# Designing a minibinder against DnaJ

A tryptophan sits in a loop near the C-terminal end of our target, offering a broad aromatic face to a binding partner. The target is the molecular chaperone DnaJ, possibly just one domain of it, and the binder is an 81-residue miniprotein with three helices.

Target sequence: MAYFSQEMKKAIAPKIKEICKKYDVKASLGVRHHSEVVLNIASGAIDFIANANEVMKNDPYAAADAREVKHNINVNQYHYEKHFSDKALDFLKEVLTVLNTGNYDKSDIQTDYFNVGFYVDVNIGKWDKPYVVTKK

Starting binder: MKFEDLSPEEKAKVIKKYEEKMKEFKEAMDDIKNSMGNPDLALEKLLQFKMKEQKMGVNYNRYGQTETLMKLEDEILKRLQ

In silico complex, binder last:
Amino acid sequence: MAYFSQEMKKAIAPKIKEICKKYDVKASLGVRHHSEVVLNIASGAIDFIANANEVMKNDPYAAADAREVKHNINVNQYHYEKHFSDKALDFLKEVLTVLNTGNYDKSDIQTDYFNVGFYVDVNIGKWDKPYVVTKK
Amino acid sequence: MKFEDLSPEEKAKVIKKYEEKMKEFKEAMDDIKNSMGNPDLALEKLLQFKMKEQKMGVNYNRYGQTETLMKLEDEILKRLQ
Repeated sequence: MAYFSQEMKKAIAPKIKEICKKYDVKASLGVRHHSEVVLNIASGAIDFIANANEVMKNDPYAAADAREVKHNINVNQYHYEKHFSDKALDFLKEVLTVLNTGNYDKSDIQTDYFNVGFYVDVNIGKWDKPYVVTKK
Repeated sequence: MKFEDLSPEEKAKVIKKYEEKMKEFKEAMDDIKNSMGNPDLALEKLLQFKMKEQKMGVNYNRYGQTETLMKLEDEILKRLQ
């Protein structure tokens, strides 16, 4: 059964704060229902939205109705390297490595078998609170 | 290369895949909503659906799905308080 505690959050919080300071990004770290670690990225020097939209425009197989994102992104932790580049990618790599401290994934999605240490959720902005670029 | 540069056959495949994904998304949301009498089960279904789709390469942000998922998770979490 997936498990992530306030104690586990406290253990990784210093490294998350260090990375956020390094990239000039403001984020909050949380626990949802003792099973999920959440990083909510509210603002910062990196324009994640513009970066992700540029990466999408250069993908020749983007879906026909794929739209530019405007306000927020729920990061795909398994394929984010295909969705971001440059400093946005570097930041996400660093935080995802730390967020997955002590995690495991023994799941087999083809048979609907799910077995993870805990769930990881990374949000750039929220649907009702857009991400804010703090420079320029 | 953009969608409009694709052959008619390639365009048809892209549209069909999109329609299948939208149908799968709707079915999953309905199943989760029908489980709200047991919020622990509903949350588990939602988190498993998100993980499965992300592993398959789905980018929710391009299809308006992110808002639907976030709102539903928030509703489930309220019931678990």

Every structure and every effect on binding described here is predicted by computer, not measured. Each design applies a few swaps to the best design so far and is compared with it. Swapped residues always belong to the binder.

## 1. Asn59 and Asn61

Two loop residues change, Asn59 to Gln and Asn61 to Asp. Asn59 rests against target His83, while Asn61 packs against target Ile73 and hydrogen-bonds to the backbone of target Asn74.

Predicted binding is essentially unchanged, so the starting design stays. Gln59 adds a hydrogen bond to the histidine. Asp61 keeps both contacts, probably because it has asparagine's shape and can also accept a hydrogen bond.

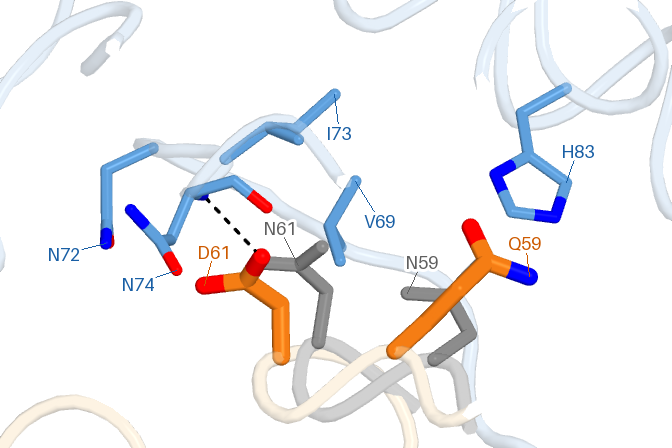
Asn61 to Asp and Asn59 to Gln near target Ile73, Asn74 and His83, with old side chains gray, new ones orange and target residues blue. The close-ups each come from a single predicted structure, whose polar contacts are dashed; the description keeps to bonds found in a majority of the models.

## 2. Lys52 and Asn61

The swaps are Lys52 to Tyr, in helix 2, and Asn61 to Ala. Lys52 lies against target Ile109 and Phe114 and forms a salt bridge with target Asp112; Asn61 holds its backbone hydrogen bond.

This pair is predicted to diminish binding. Tyr52 keeps the packing but loses the salt bridge, and Ala61 gives up both of the asparagine's contacts. Either loss could be responsible.

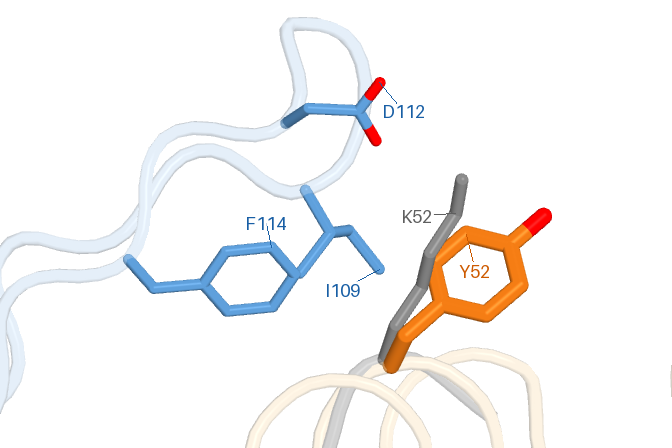
Lys52 to Tyr beside target Ile109, Asp112 and Phe114.

## 3. Phe3, Gln54 and Asn61

Here we try Phe3 to Tyr, Gln54 to Leu and Asn61 to Val. Phe3, near the N-terminus, touches target Ala64. Gln54, in helix 2, hydrogen-bonds to target Asn74 and packs against target Asn76 and Tyr78, making a backbone hydrogen bond with Asn76 too. Asn61 also reaches target Asn74.

The design is far less likely to bind, by the model. It cannot be placed reliably on the target, so its contacts are unknown. Replacing two hydrogen-bonding amides with hydrocarbons is a plausible cause.

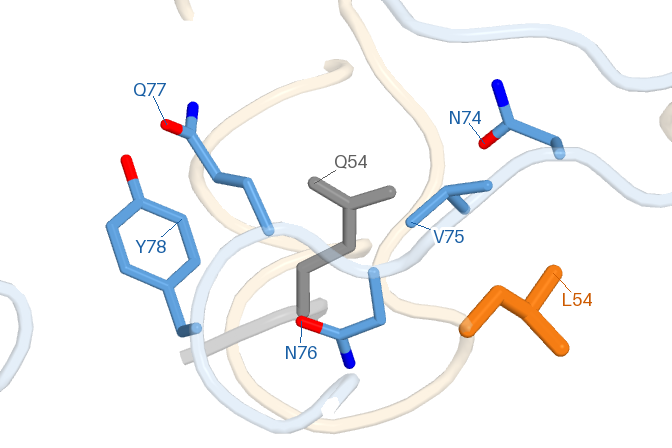
Gln54 to Leu, overlaid on the earlier design's pose, beside target Asn74, Asn76 and Tyr78.

## 4. Asp40 and Tyr60

Asp40 to Glu lengthens a helix 2 residue that hydrogen-bonds to target His33. Tyr60 to Thr shrinks a loop residue that only grazes target Asn74.

Together they are predicted to boost binding, and this becomes the best design so far. Glu40 loses the hydrogen bond, and both new residues hardly meet the target. The contacts do not explain the gain.

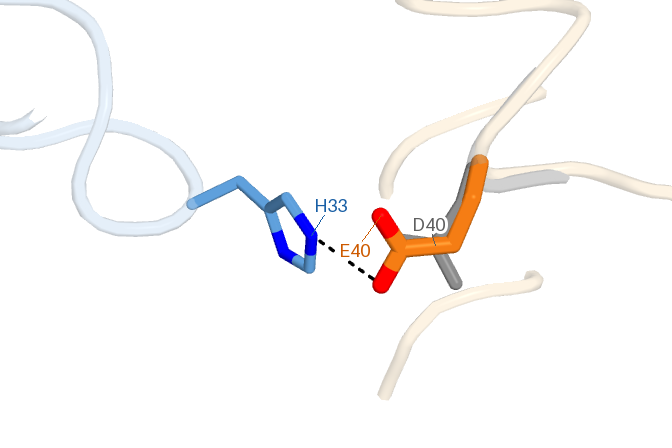
Asp40 to Glu beside target His33.

## 5. Lys50 and Leu80

Next come Lys50 to Glu in helix 2 and Leu80 to Phe in helix 3. Lys50 forms a salt bridge with target Asp121, and Leu80 leans on target His33.

By the model, the result is less likely to bind. Phe80 still meets the histidine, but Glu50 has no stable partner. The charge reversal is the likelier culprit, since an acid cannot pair with an aspartate.

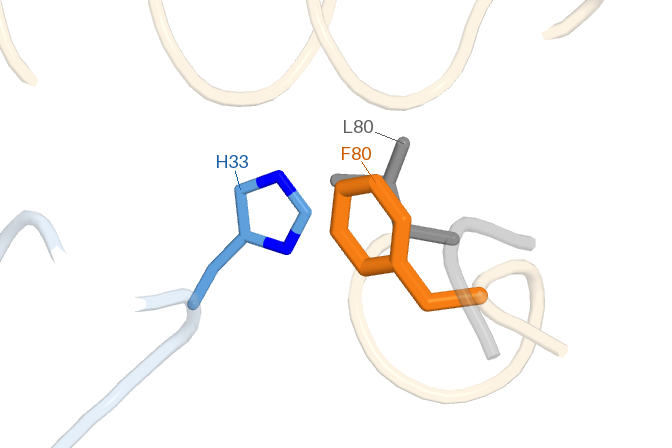
Leu80 to Phe beside target His33.

## 6. Met51 and Arg62

We swap Met51 to Ile and Arg62 to Ala. Met51, in helix 2, packs against target Tyr78, Phe114, Val116 and Tyr119. From the loop, Arg62 hydrogen-bonds to target Asn53 and the backbones of target Ala52 and Arg67, and touches target Met56 and Ala66.

The pair is predicted to boost binding, and both swaps are carried forward. Ile51 keeps all its partners except Tyr78, while Ala62 retains only a backbone-to-backbone hydrogen bond with target Arg67. Binder Ile15, Glu40 and Met56 gain packing contacts. Isoleucine may suit the hydrophobic patch with less flexibility to lose, or the arginine may have been costly to hold in place. More contacts need not make a better design.

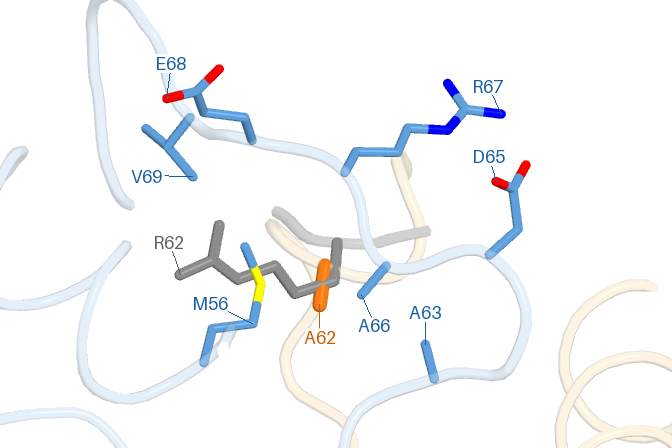
Arg62 to Ala near target Met56, Ala66 and Arg67.

## 7. Lys71 and Glu73

Helix 3 receives Lys71 to His and Glu73 to Ile. Lys71 lies against target Trp127. Glu73 forms a salt bridge with target Arg32, though it also sits near the like charges of target Glu36 and Asp121.

These swaps are predicted to diminish binding sharply. His71 still touches the tryptophan, and the new isoleucine packs against the arginine without pairing with its charge. A hydrophobic group may sit poorly among these charges, or histidine may be a poor substitute for lysine.

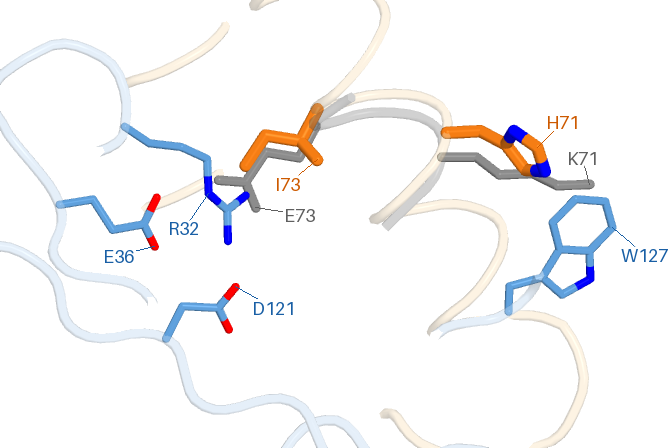
Glu73 to Ile and Lys71 to His with target Arg32, Glu36, Asp121 and Trp127.

## 8. Leu47 and Ile51

In helix 2, we make Leu47 to Ser and Ile51 to Lys. Both old residues touch target Tyr119, and Ile51 also covers target Phe114 and Val116.

The model finds this design much less likely to bind. Ser47 and Lys51 keep those contacts, and the lysine adds a hydrogen bond to target Tyr78 and a salt bridge with target Asp105. Binder Glu44, however, loses its hydrogen bond to target Tyr119. The new polar bonds probably cannot repay the loss of hydrophobic cover on this patch.

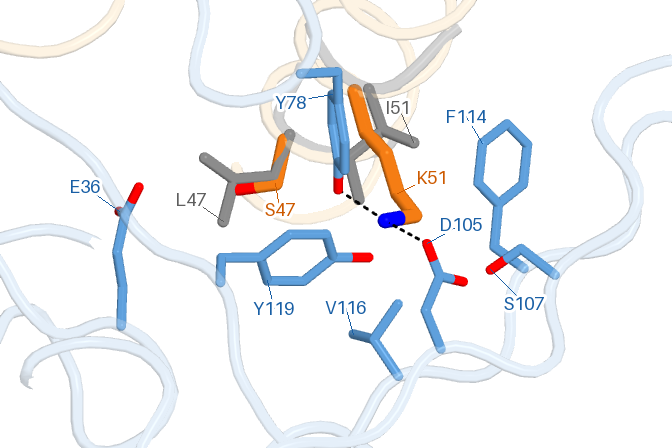
Ile51 to Lys and Leu47 to Ser near target Tyr78, Asp105, Phe114, Val116 and Tyr119.

## 9. Leu43 and Gln48

Leu43 to Ile and Gln48 to Tyr both fall in helix 2, where Leu43 packs against target His33 and Gln48 against target Phe114.

The swaps are predicted to diminish binding greatly. Ile43 scarcely reaches the histidine, while Tyr48 touches target Tyr119 as well as Phe114. Binder Met1, Leu6 and Ile15 lose their contacts far away, suggesting that the altered shapes shift how the binder sits.

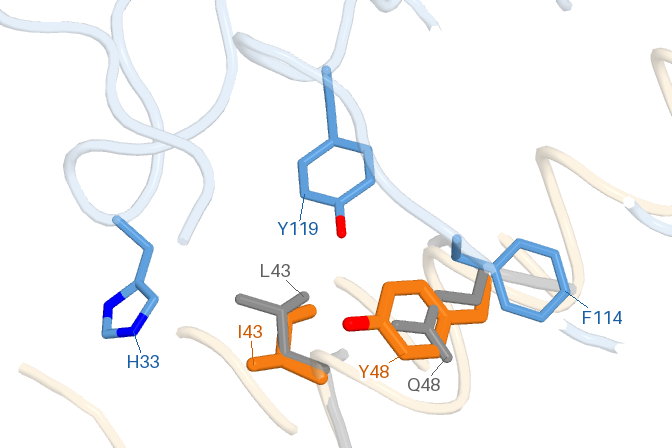
Gln48 to Tyr and Leu43 to Ile with target His33, Phe114 and Tyr119.

## 10. Ala62 and Glu67

This design combines Ala62 to Ser with Glu67 to Ile. Ala62 makes the loop's backbone hydrogen bond to target Arg67, and Glu67, in helix 3, rests on target Trp127.

It is less likely to bind, by the model. Ile67 still meets the tryptophan, but Ser62 loses the backbone bond, and binder Met1 and Leu6 come away from target Pro60. Serine has the same backbone groups as alanine, so the loop has presumably moved.

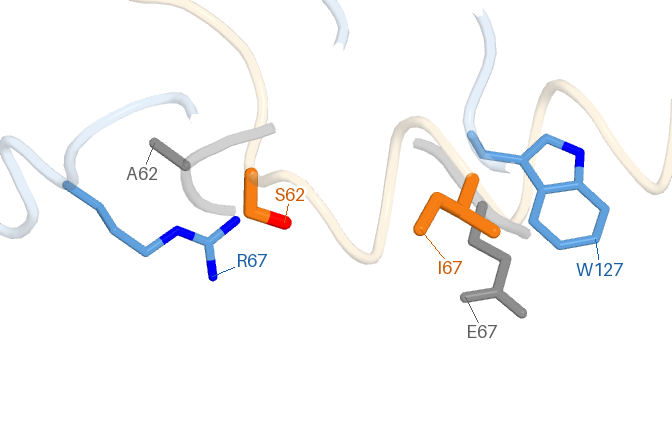
Ala62 to Ser and Glu67 to Ile with target Arg67 and Trp127, the old binder overlaid on the new pose.

## 11. Lys2 and Asn61

The swaps are Lys2 to Thr and Asn61 to Arg. Lys2 only brushes the target around Pro60, whereas Asn61 holds target Ile73 and the backbone of Asn74.

This combination is predicted to diminish binding. Thr2 remains peripheral, and Arg61 loses both contacts. Binder Val58 and Asn59 also let go of target Asn76 and His83, suggesting that a short polar residue at 61 helps seat the whole loop.

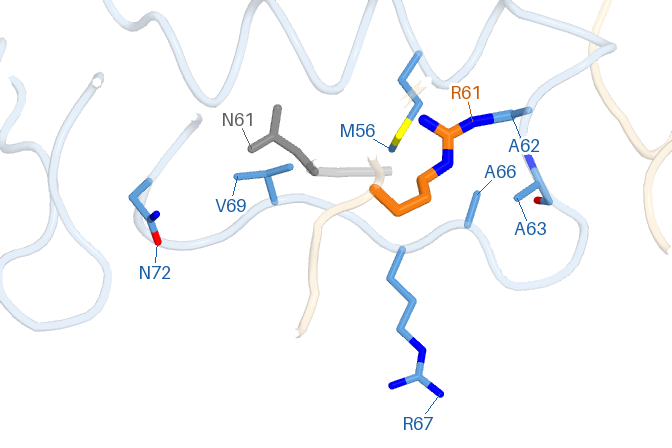
Asn61 to Arg near target Met56, Ala66 and Val69.

## 12. Glu44 and Thr66

Glu44 to Met changes a helix 2 residue that hydrogen-bonds to target Tyr119. Thr66 to Asn changes a helix 3 residue packed against target Asn74.

By the model, binding becomes less likely. Met44 finds no lasting contact, Asn66 only skims the surface, and binder Val58 loses its backbone hydrogen bond. Each swap gives up an interaction without replacing it, so both may contribute.

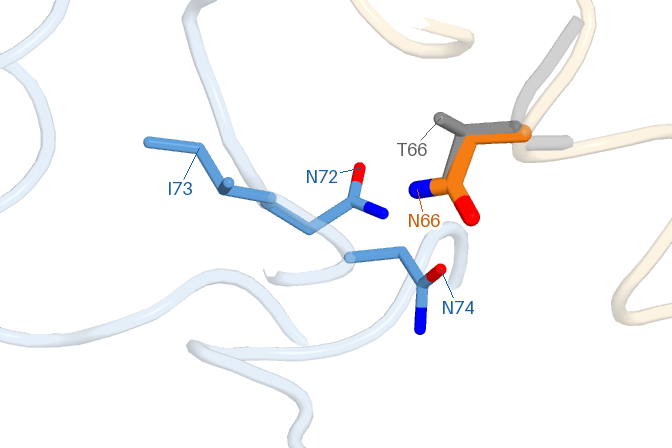
Thr66 to Asn beside target Asn72, Ile73 and Asn74.

## 13. Gln48, Ile51 and Asn61

Three swaps arrive together: Gln48 to Ile, Ile51 to Thr and Asn61 to Thr. Gln48 and Ile51 share target Phe114, Ile51 also covers target Val116 and Tyr119, and Asn61 bonds to the backbone of target Asn74.

The trio is predicted to diminish binding severely. Ile48 keeps its contact, but Thr51 touches only target Tyr78 and Phe114, and Thr61 only target Val69. As in design 8, a more polar residue at 51 probably serves the hydrophobic patch poorly, and the lost loop hydrogen bond may add to the cost.

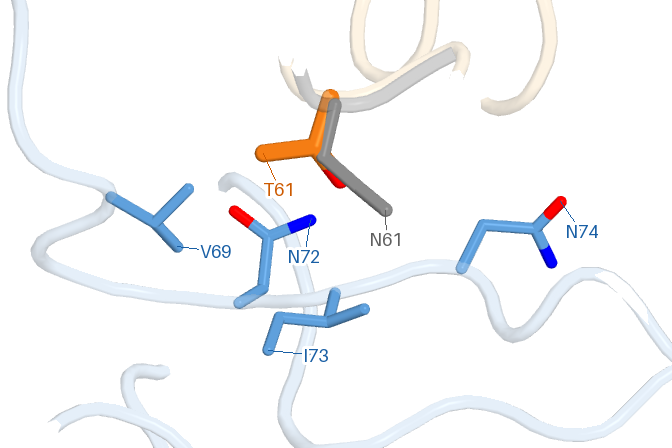
Asn61 to Thr near target Val69, Ile73 and Asn74.

## 14. Lys17, Thr68 and Met70

We make Lys17 to Arg in helix 1, with Thr68 to Asp and Met70 to Gln in helix 3. Of the old residues, only Met70 holds a stable contact, against target Lys126.

The design is more likely to bind, by the model, and becomes the best design so far. Gln70 keeps that packing and hydrogen-bonds to target Asn72, Asn123 and the backbone of Trp127. Binder Asp74 gains a salt bridge with target Lys126. An amide that both donates and accepts hydrogen bonds seems well suited to this polar spot, although Arg17 and Asp68 could help without touching the target.

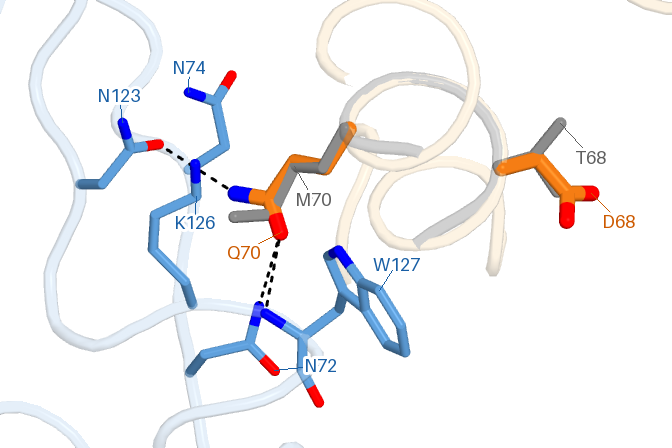
Met70 to Gln and Thr68 to Asp near target Asn72, Asn123, Lys126 and Trp127.

## 15. Lys52, Lys55 and Glu67

Now the swaps are Lys52 to Gly, Lys55 to Glu and Glu67 to Leu. The two helix 2 lysines pack against target Ile109 and pair with target Asp112 and Asp105, respectively. Glu67 touches target Trp127.

These changes are predicted to diminish binding. Leu67 stays on the tryptophan, but Gly52 has almost no contact, and Glu55 puts a negative charge beside target Asp105. Losing both salt bridges is a likely cause, and glycine may also loosen the helix.

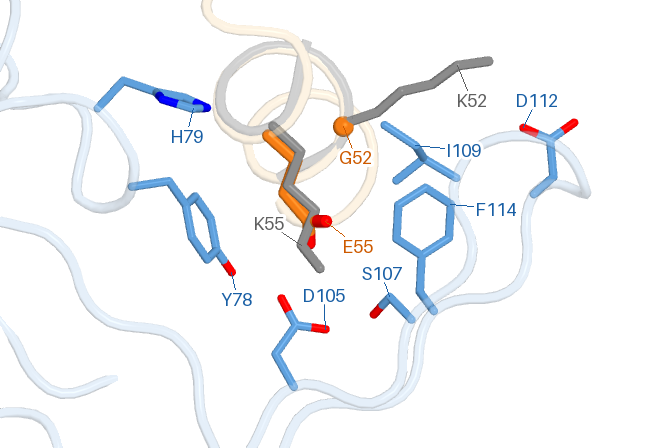
Lys55 to Glu and Lys52 to Gly near target Asp105, Ile109, Asp112 and Phe114.

## 16. Lys55 and Lys71

We try Lys55 to Arg and Lys71 to Arg. Besides its salt bridge with target Asp105, Lys55 packs against target Tyr78 and Ile109 and makes a backbone hydrogen bond with target His79. Lys71 lies on target Trp127.

The model sees little difference in binding, and neither swap is kept. The arginines preserve these contacts, and Arg55 adds a hydrogen bond to the backbone of target Ser107. Either long, positive side chain appears to serve.

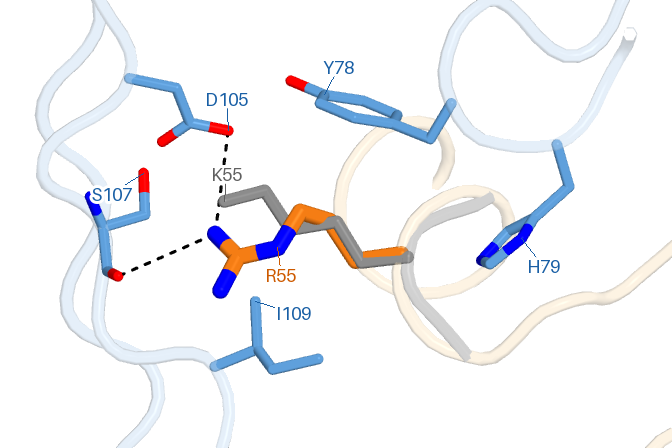
Lys55 to Arg with target Tyr78, His79, Asp105, Ser107 and Ile109.

## 17. Met1 and Glu73

Met1 to Gln alters the N-terminal residue, which rests on target Pro60. Glu73 to Thr replaces the salt-bridge partner of target Arg32.

Predicted binding holds about level, so the best design so far stays. Gln1 makes a backbone-to-backbone hydrogen bond with target Asn58, and Thr73 hardly touches the arginine. The salt bridge seems dispensable, perhaps because nearby target acids offset it. Its loss alone is therefore unlikely to explain design 7.

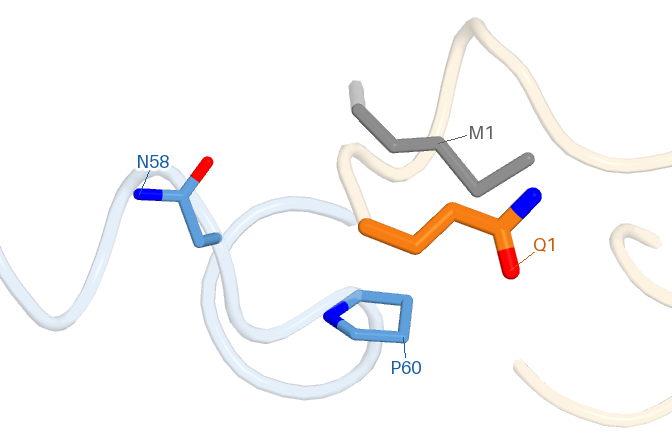
Met1 to Gln beside target Asn58 and Pro60.

## 18. Glu10, Lys50 and Asn61

The swaps are Glu10 to Asp, Lys50 to Tyr and Asn61 to Leu. Glu10, in helix 1, grazes target Tyr61. Lys50 pairs with target Asp121, and Asn61 holds target Ile73 and Asn74.

This design is far less likely to bind, by the model. Asp10 and Leu61 have no stable contacts, Tyr50 loses the salt bridge, and binder Val58, Asn59 and Ala62 all lose their holds. The damage seen in designs 5 and 11 appears to be combined here.

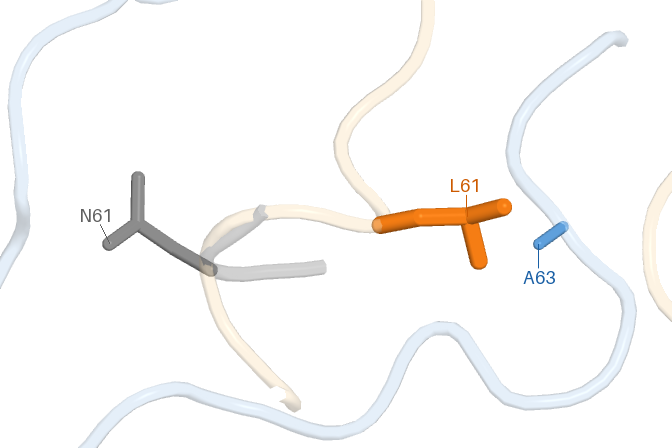
Asn61 to Leu near target Ala63, the old binder overlaid on the new pose.

## 19. Lys52 and Leu77

Lys52 to Thr shortens the residue spanning target Ile109, Asp112 and Phe114. Leu77 to Ala trims a helix 3 residue packed against target Arg32.

The pair is predicted to diminish binding. Thr52 keeps only Ile109, and Ala77 makes only glancing contact. Binder Asp74 trades its salt bridge with target Lys126 for one with target Arg32. Every replacement of Lys52 loses the Asp112 pairing and fares worse, which suggests the lysine matters, though it never changes alone.

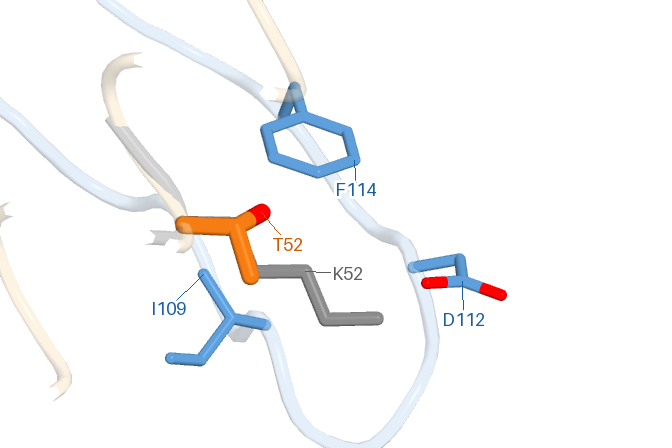
Lys52 to Thr beside target Ile109, Asp112 and Phe114.

## The best design overall

Design 14 is the best overall. It carries Lys17 to Arg, Asp40 to Glu, Met51 to Ile, Tyr60 to Thr, Arg62 to Ala, Thr68 to Asp and Met70 to Gln. By the model, it is far more likely to bind than the starting design, and its interface is predicted with confidence.

Final binder: MKFEDLSPEEKAKVIKRYEEKMKEFKEAMDDIKNSMGNPELALEKLLQFKIKEQKMGVNTNAYGQTEDLQKLEDEILKRLQ

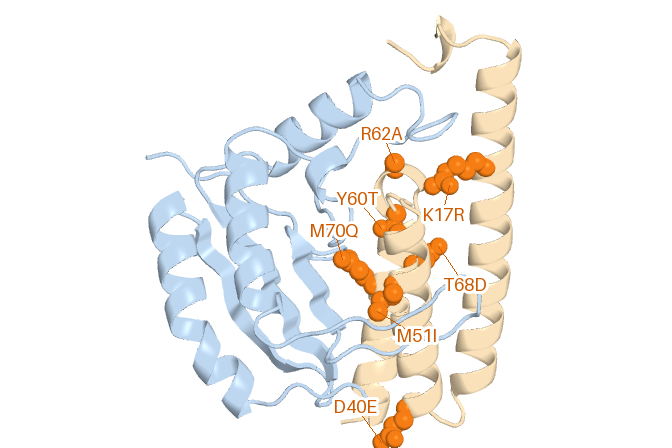
The final complex, with the target pale blue, the binder pale orange and side chains that differ from the start shown as orange spheres.

## What this target wants from a binder

Because the swaps come in groups, preferences at single positions are inferences. In helix 2, the predictions favor hydrophobic cover over target Phe114, Val116 and Tyr119, supplied by binder Leu47 and Ile51, with Glu44 and Gln48 alongside and Leu43 against target His33. Around that patch they favor positive side chains at binder positions 50, 52 and 55, facing target Asp121, Asp112 and Asp105.

Along the target stretch from Ile73 to Asn76, they favor keeping binder Gln54 and a short hydrogen-bond acceptor, Asn or Asp, at 61. Alanine suffices at binder position 62. Near target Trp127, they favor Gln at binder position 70 and Lys or Arg at 71.

The predictions argue against acids facing the target's aspartates, polar residues at binder positions 47 and 51, and hydrophobic, branched or long side chains at 61. An added contact is no guarantee of a gain: what it displaces, and whether its chemistry suits the surrounding surface, appear to matter more.